# Mutations in a minibinder directed at thioredoxin H-type 5

The binder covered a surface of thioredoxin H-type 5 from Andropogoneae where loops, strands and helices presented aromatic and aliphatic side chains among lysines and arginines. All structures and effects on binding were computed predictions, and none was measured.

Target sequence: MSLTTQVFGPPGYRRWWIYYIVNDTDQLSKALNRHDHLVVFMFSAEWNEPCKAMKKPFRDMARARKMQAVFCLVDIDKLKDAVAQQFQVEALPTFVLYKNGIQKERVVGAKVDDLRAAIDRNI

Starting binder sequence: SEEEEDEENREPTLEDLDDFLALAIIVSEDLSDLRSFLAERIEALEEFVDAFYKRANGPGAKPSKAEKKAYVNQLIEIAEELFIAYKKSQQ

Predicted starting complex, target first:
């Protein structure tokens, strides 16, 4: 059994991504501790069609801003309800932008242009 | 779709390695963090080595176990050098 099966699950995802996959609270804390950079969280679920549609735009934005911002994919089904509550996530996808430990903006829904603009404002 | 499956199953490129190293660097606070990130994803580094070795040596070529370990260590050393340079540029 390879460690990649435990971290990334079944085939269908690459082992080398441009965004940080957050599956537990330690990884969430690691991302939040990047105070010196914009951190962009995408709260998502694998079953949610708008989330699926946003993955490519999200990856493209991460590539465009690599070394400038931390892009994180958070699977709400793998984290406890406390995480959804902490970030007040009530719809999917929800994007939350953090910088310097402060929540800067939120984008609710699969709104590519709105997300890109929010990132540009806070980068 | 057929294009999405091809993207997920294709062999990694140097651009993919650059993306992976950029992620490793941007999420890491210090060298200890970077080393941990890479150690948790050692199979990704092995995948890069296998692909680049094949590209250099032809279809079906595979590095020996010792060669793979050495090349993976070289990638880790490169990542550490890039990290140090990046942190210096941020001062």
């Amino acid at each position: 059994m390879s460690l990649t099966t435990q971290v990334f699950g079944p085939p269908g995802y690459r082992r080398w991504w441009i965004y940080y996959i957050v599956n537990d609270t330690d990884q969430l804390s690691k991302a939040l501790n990047r105070h010196d950079h914009l951190v962009v969280f995408m709260f998502s679920a694998e079953w949610n069609e708008p989330c699926k549609a946003m993955k490519k735009p999200f990856r493209d934005m991460a590539r465009a801003r690599k070394m400038q911002a931390v892009f994180c994919l958070v699977d709400i089904d793998k984290l406890k309800d406390a995480v959804a509550q902490q970030f007040q996530v009530e719809a999917l996808p929800t994007f939350v932008l953090y910088k310097n430990g402060i929540q800067k903006e939120r984008v609710v829904g699969a709104k590519v242009d709105d997300l890109r603009a929010a990132i540009d404002r806070n980068i | 779709s057929e294009e999405e499956e091809d993207e997920e199953n294709r062999e990694p490129t140097l651009e993919d390695l650059d993306d992976f190293l950029a992620l490793a660097i941007i999420v890491s606070e210090d060298l200890s963090d970077l080393r941990s990130f890479l150690a948790e994803r050692i199979e990704a580094l092995e995948e890069f080595v296998d692909a680049f070795y094949k590209r250099a040596n032809g279809p079906g070529a595979k590095p020996s176990k010792a060669e793979k370990k050495a090349y993976v260590n070289q990638l880790i050393e490169i990542a550490e050098e890039l990290f140090i340079a990046y942190k210096k540029s941020q001062q």

In the starting design, the second helix of the 91-residue binder lay across target Ile18, Tyr20, Met67 and Val70, supported by the other helices.

## p.Val27Phe

The p.Val27Phe mutation was predicted to boost binding and became the running best. In the second helix, valine had touched target Tyr20 and Lys30. Phenylalanine also reached Ala31, Arg34 and Val70, and its backbone hydrogen bond moved from Lys30 to Arg34. The larger hydrophobic group probably filled this patch better, although the binder also shifted, moving its Pro12 and Asp16 from target Trp16 to Trp17.

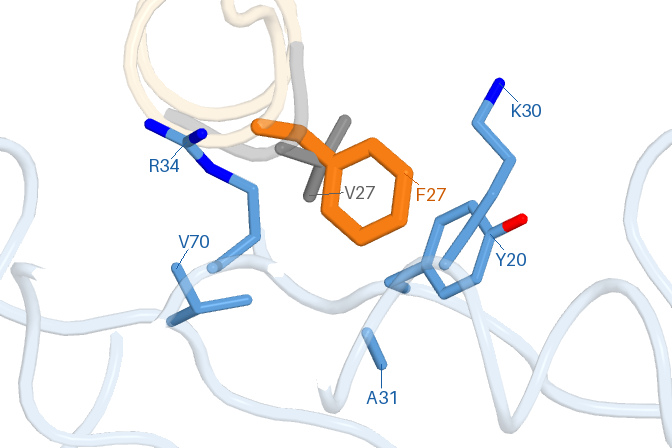
Binder p.Val27Phe (old side chain gray, new orange) with target Tyr20, Lys30, Ala31, Arg34 and Val70 (blue). Throughout, dashed lines are the polar contacts of just the one model drawn; the text counts only contacts that most of the models share.

## p.Ala22Leu

The p.Ala22Leu variant was computed to be highly unfavorable. Alanine in the second helix had rested against target Lys66 and Met67, whereas the leucine variant could not be placed reliably. Crowding was a plausible cause.

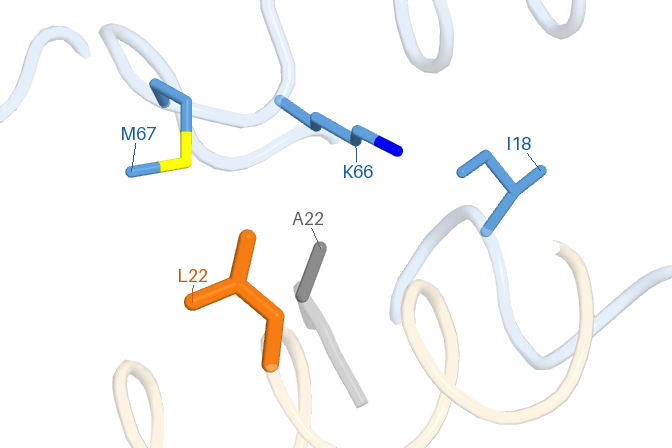
Binder p.Ala22Leu with target Ile18, Lys66 and Met67.

## p.Ser36Glu/p.Leu82Arg

Together, p.Ser36Glu/p.Leu82Arg were expected to enhance affinity, and both were carried forward. Neither original residue had engaged the target consistently. Glu36, in the binder's third helix, now grazed target Lys30, while Arg82, in the fourth, found no stable partner. An acid near this basic surface may have helped, but such sparse contacts explained little.

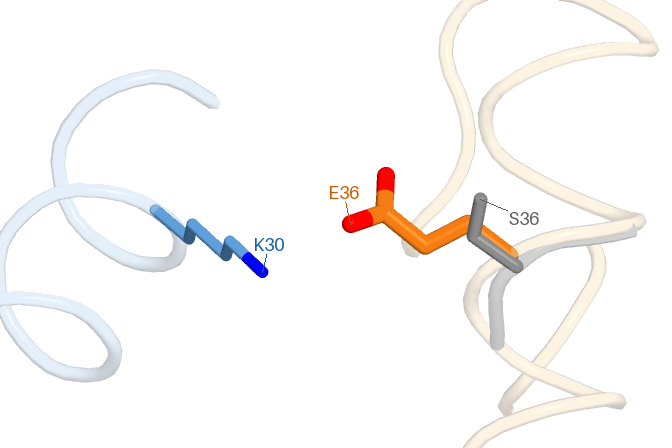
Binder p.Ser36Glu with target Lys30.

## p.Ile26Val/p.Glu29Lys/p.Asp33Leu

The p.Ile26Val/p.Glu29Lys/p.Asp33Leu variant outperformed the running best in silico and replaced it. In a shifted pose, binder Val26 retained isoleucine's packing against target His37, Met67 and Val70, while its backbone hydrogen bond moved from Arg34 to His37. Binder loop residue 29 exchanged a salt bridge to target Arg34 for a hydrogen bond between their backbones and packing against Arg34 and His35.

Binder Leu33 leaned on target Arg34, where aspartate had lacked a lasting contact, and binder Glu36 paired with that arginine's charge. Arginine offers both an aliphatic stem and a charged tip, so this arrangement may have suited it, although no single mutation could be credited.

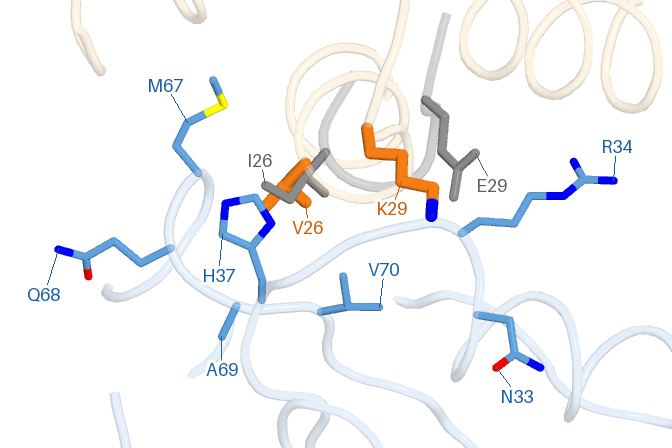
Binder p.Ile26Val/p.Glu29Lys with target Arg34, His37, Met67 and Val70.

## p.Asp18Lys/p.Phe48Tyr

The p.Asp18Lys/p.Phe48Tyr pair was predicted to diminish binding. Binder residue 18 lost its marginal contact with target Lys66, and Tyr48 only brushed target Trp17, against which phenylalanine had packed. Either charge repulsion or the cost of burying a hydroxyl could have contributed.

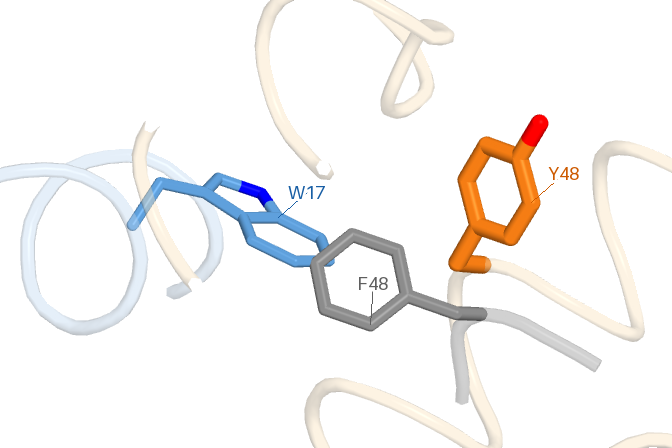
Binder p.Phe48Tyr with target Trp17.

## p.Glu5Phe/p.Glu46Leu

Introducing p.Glu5Phe/p.Glu46Leu was expected to reduce affinity sharply. Residue 5, in the binder's first helix, lost a faint contact with target Arg14, while residue 46, in the third, gained one with target Leu3. These changes hardly explained the loss, though elsewhere binder Lys29 lost its hold on target Arg34.

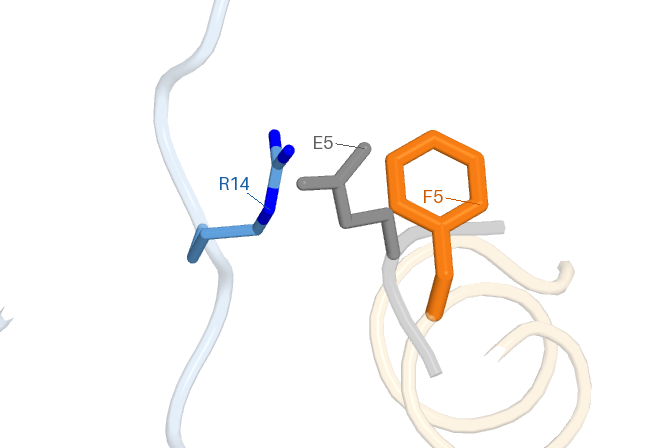
Binder p.Glu5Phe with target Arg14.

## p.Val26Leu/p.Glu40Lys/p.Arg41Asn

In silico, p.Val26Leu/p.Glu40Lys/p.Arg41Asn greatly underperformed the running best. Leucine kept valine's packing partners and added target Ala69, but lost the backbone hydrogen bond to His37 as the binder moved. In the third helix, Lys40 replaced salt bridges to target Lys30 and Arg34 with a like charge near Lys30, and binder residue 41 released target Val7. Repulsion was a likely contributor, though not isolated.

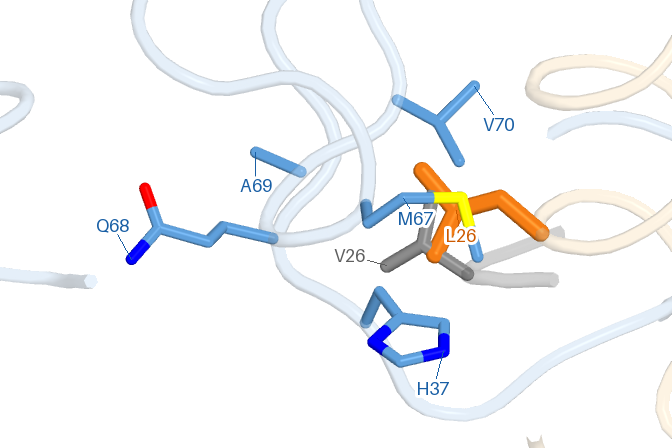
Binder p.Val26Leu with target His37, Met67, Ala69 and Val70.

## p.Arg10Phe/p.Leu33Glu

The p.Arg10Phe/p.Leu33Glu combination was computed to be unfavorable. Binder loop residue 10 traded a like-charge approach to target Arg63 for packing against Arg15, and glutamate replaced leucine's packing against target Arg34 with a salt bridge. However, the pose changed, and Arg34 lost its bonds to binder Glu36 and the Lys29 backbone, perhaps outweighing those gains.

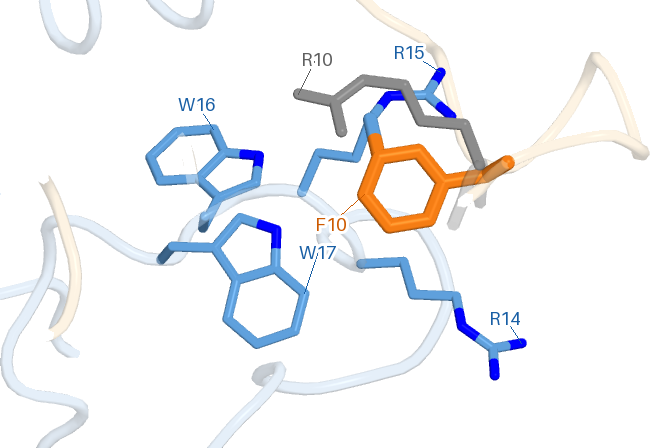
Binder p.Arg10Phe with target Arg14, Arg15, Trp16 and Trp17.

## p.Ala22Leu/p.Lys29Asn

Combining p.Ala22Leu/p.Lys29Asn was predicted to diminish binding severely. Leucine met target Lys66 and Met67 as alanine had, and asparagine preserved lysine's contacts while adding a hydrogen bond to the target Asp36 backbone. Yet the binder moved, and its Val26 left target Val70, again suggesting limited room at position 22.

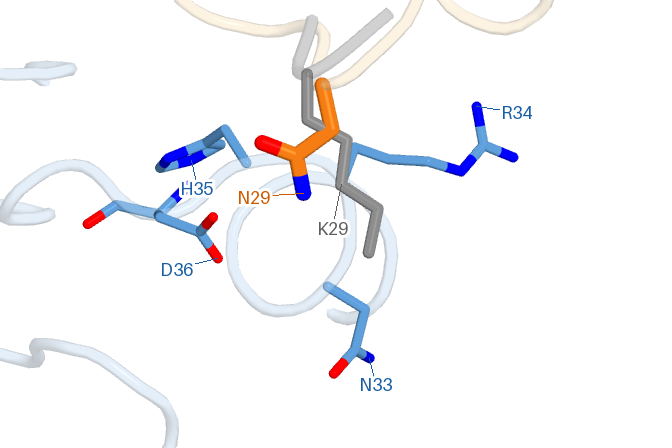
Binder p.Lys29Asn with target Arg34, His35 and Asp36.

## p.Leu33Gln/p.Glu40Trp

With p.Leu33Gln/p.Glu40Trp, affinity was expected to be greatly reduced. Glutamine hydrogen-bonded to target Arg34 where leucine had packed, and tryptophan lay against target Tyr20 at the expense of salt bridges to Lys30 and Arg34. Binder Lys29 also disengaged from target Arg34. The new contacts apparently could not compensate.

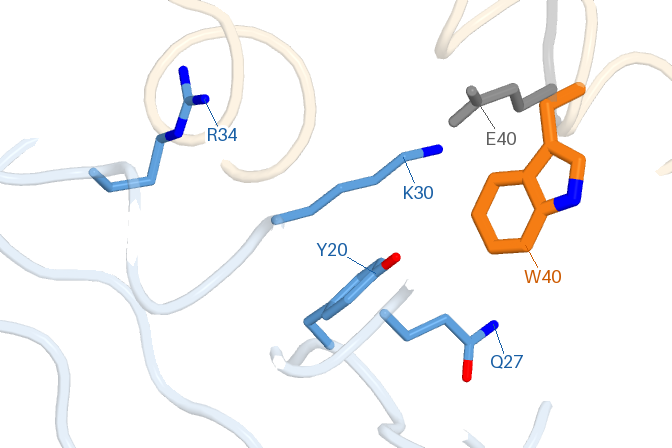
Binder p.Glu40Trp with target Tyr20, Lys30 and Arg34.

## p.Phe20Glu/p.Val26Ser

The second-helix pair p.Phe20Glu/p.Val26Ser was computed to be strongly unfavorable. Binder residue 20 moved from target Trp17 to Trp16, and serine gave up valine's contacts with target His37, Met67 and Val70 for a hydrogen bond to the Met67 backbone. In the altered pose, binder Asp16, Asp19 and Phe48 also left target Trp17. Polar groups probably matched these hydrophobic patches poorly.

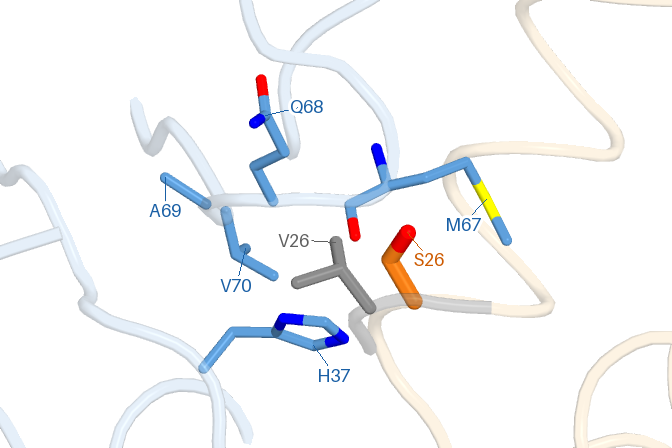
Binder p.Val26Ser with target His37, Met67 and Val70.

## p.Leu23Ile/p.Phe27Thr/p.Glu47Tyr

The p.Leu23Ile/p.Phe27Thr/p.Glu47Tyr variant underperformed in silico. Isoleucine maintained leucine's contacts with target Tyr19 and Tyr20. Threonine kept target Tyr20 and Val70 and gained His35, but lost Lys30, Ala31 and Arg34. Tyrosine exchanged a salt bridge with target Arg15 for packing against Phe8 and Trp17. The small polar residue or the missing charge pair might have been responsible.

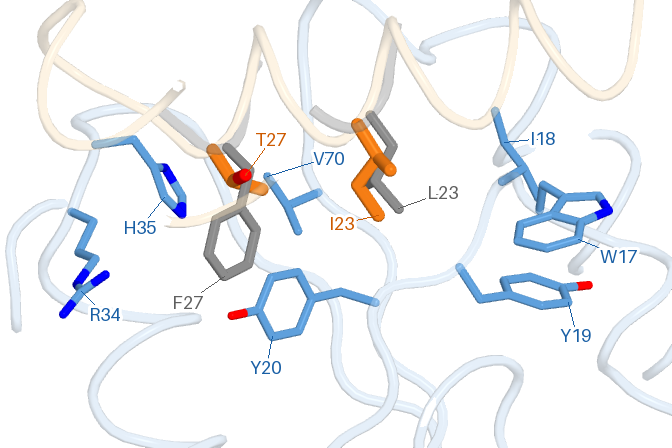
Binder p.Leu23Ile/p.Phe27Thr with target Tyr19, Tyr20, His35 and Val70.

## p.Glu4Trp/p.Glu7Met/p.Tyr86Gln

The p.Glu4Trp/p.Glu7Met/p.Tyr86Gln mutations were expected to reduce affinity. Where binder Glu4 had skimmed target Lys55, tryptophan engaged Tyr13, Tyr19, Lys55 and Leu73, but methionine loosened the packing against target Trp16. In the fourth helix, glutamine lost tyrosine's packing and hydrogen bonds with target His37 and Met67, merely grazing the latter. These losses seemingly outweighed the new contacts.

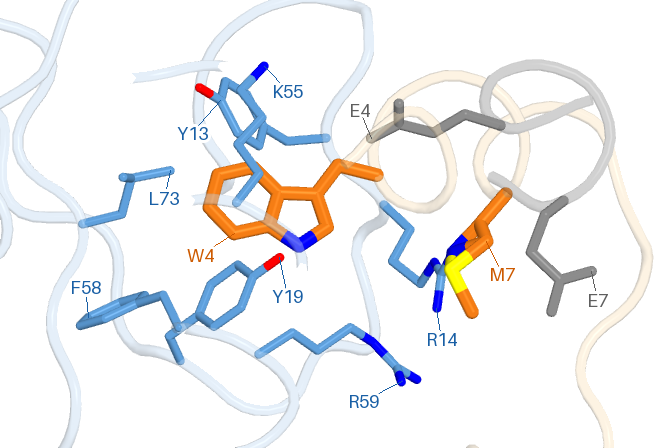
Binder p.Glu4Trp/p.Glu7Met, with the old binder superposed on the new pose, beside target Tyr13, Arg14, Tyr19, Lys55 and Leu73.

## p.Phe27Ile/p.Ala44Val

Predicted binding was essentially unchanged by p.Phe27Ile/p.Ala44Val, and the running best was retained. Of phenylalanine's target partners, isoleucine kept only Tyr20 and Val70, while binder residue 44 switched from target Phe8 and Trp17 to Val7. An aromatic ring at position 27 thus seemed dispensable, unless valine masked its loss.

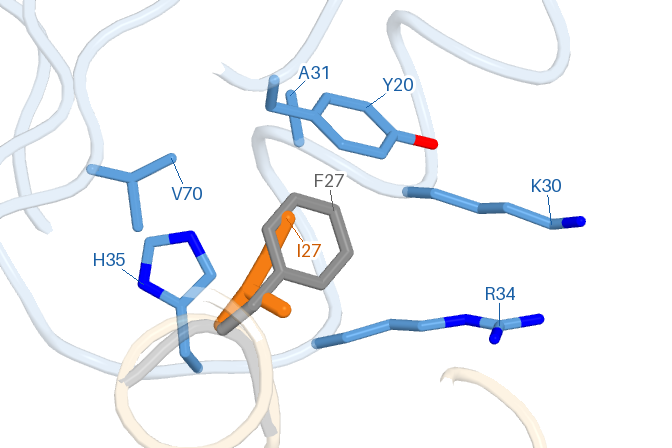
Binder p.Phe27Ile with target Tyr20, Lys30, Arg34 and Val70.

## p.Lys29Tyr

On its own, p.Lys29Tyr was predicted to diminish binding substantially. Tyrosine still lay against target Arg34 but lost lysine's backbone hydrogen bond and its contact with target His35. Binder Leu33 and Glu36 also lost their interactions with the arginine, suggesting that the bulky ring disturbed the whole cluster.

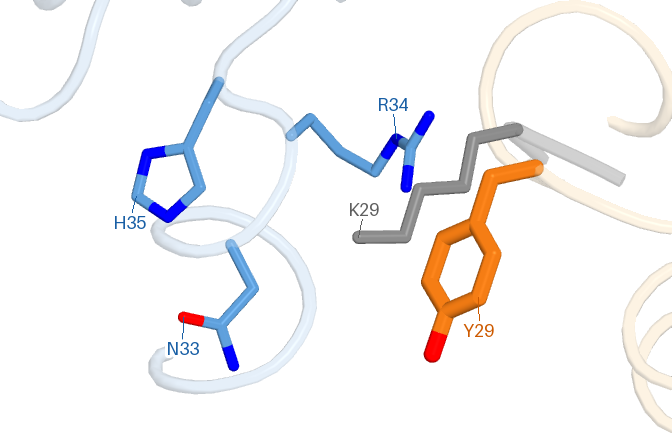
Binder p.Lys29Tyr with target Asn33, Arg34 and His35.

## p.Pro12Trp

The loop mutation p.Pro12Trp was computed to be unfavorable. Proline had scarcely reached target Trp17, whereas tryptophan packed against both it and target Pro11. The added contacts did not explain the result; proline's rigidity may have supported the loop.

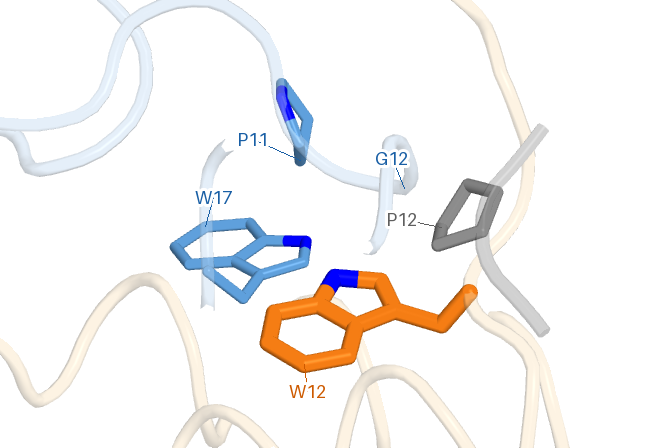
Binder p.Pro12Trp with target Pro11, Gly12 and Trp17.

## p.Phe27Trp/p.Leu33Glu

The p.Phe27Trp/p.Leu33Glu variant underperformed by a wide margin in silico. Tryptophan kept phenylalanine's partners and added a backbone hydrogen bond to target Arg34, with which glutamate formed a salt bridge in place of leucine's packing. As in the earlier Glu33 variant, the arginine lost its bonds to binder Glu36 and the Lys29 backbone. Glu33 may have competed for it, but was never tested alone.

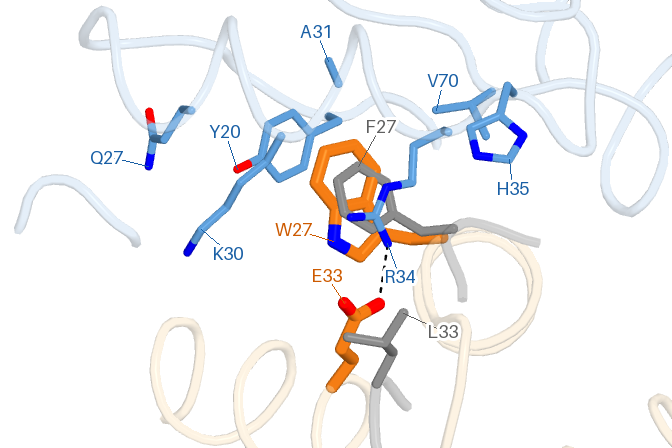
Binder p.Phe27Trp/p.Leu33Glu with target Tyr20, Lys30, Arg34 and Val70.

## The resulting design

The overall best carried p.Ile26Val/p.Val27Phe/p.Glu29Lys/p.Asp33Leu/p.Ser36Glu/p.Leu82Arg. It far outperformed the starting design in silico, and its interface was predicted with confidence.

Final binder sequence: SEEEEDEENREPTLEDLDDFLALAIVFSKDLSLLREFLAERIEALEEFVDAFYKRANGPGAKPSKAEKKAYVNQLIEIAEERFIAYKKSQQ

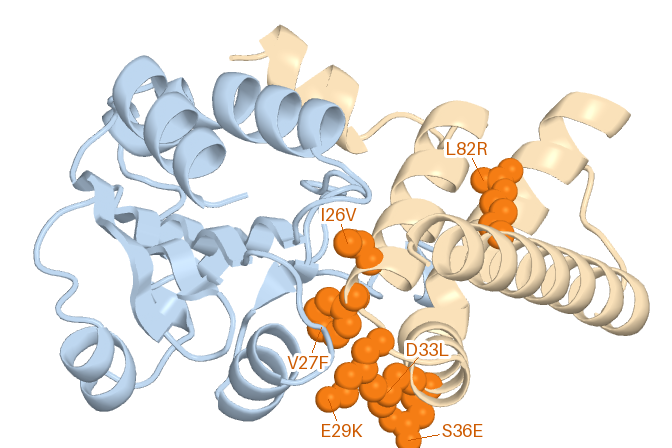
The final complex, with the target pale blue, the binder pale orange and side chains differing from the start as orange spheres.

The predictions favored a closely fitted hydrophobic face on the binder's second helix: a small alanine at 22 against target Lys66 and Met67, valine at 26 against His37, Met67 and Val70, and phenylalanine, or possibly isoleucine, at 27 against Tyr20 and Val70. Binder Phe20 and Phe48 covered target Trp17, and binder Tyr86 offered both a ring and a hydroxyl to target His37 and Met67. Around target Arg34, the preferred binder combined a backbone hydrogen bond from Lys29, aliphatic packing from Leu33 and acids at 36 and 40.

The predictions argued against bulk at binder position 22, tyrosine at 29 and tryptophan at 12. Less certainly, because the mutations came in combinations, they also disfavored polar residues on the hydrophobic face or at 33, and the loss of Glu40 or Tyr86.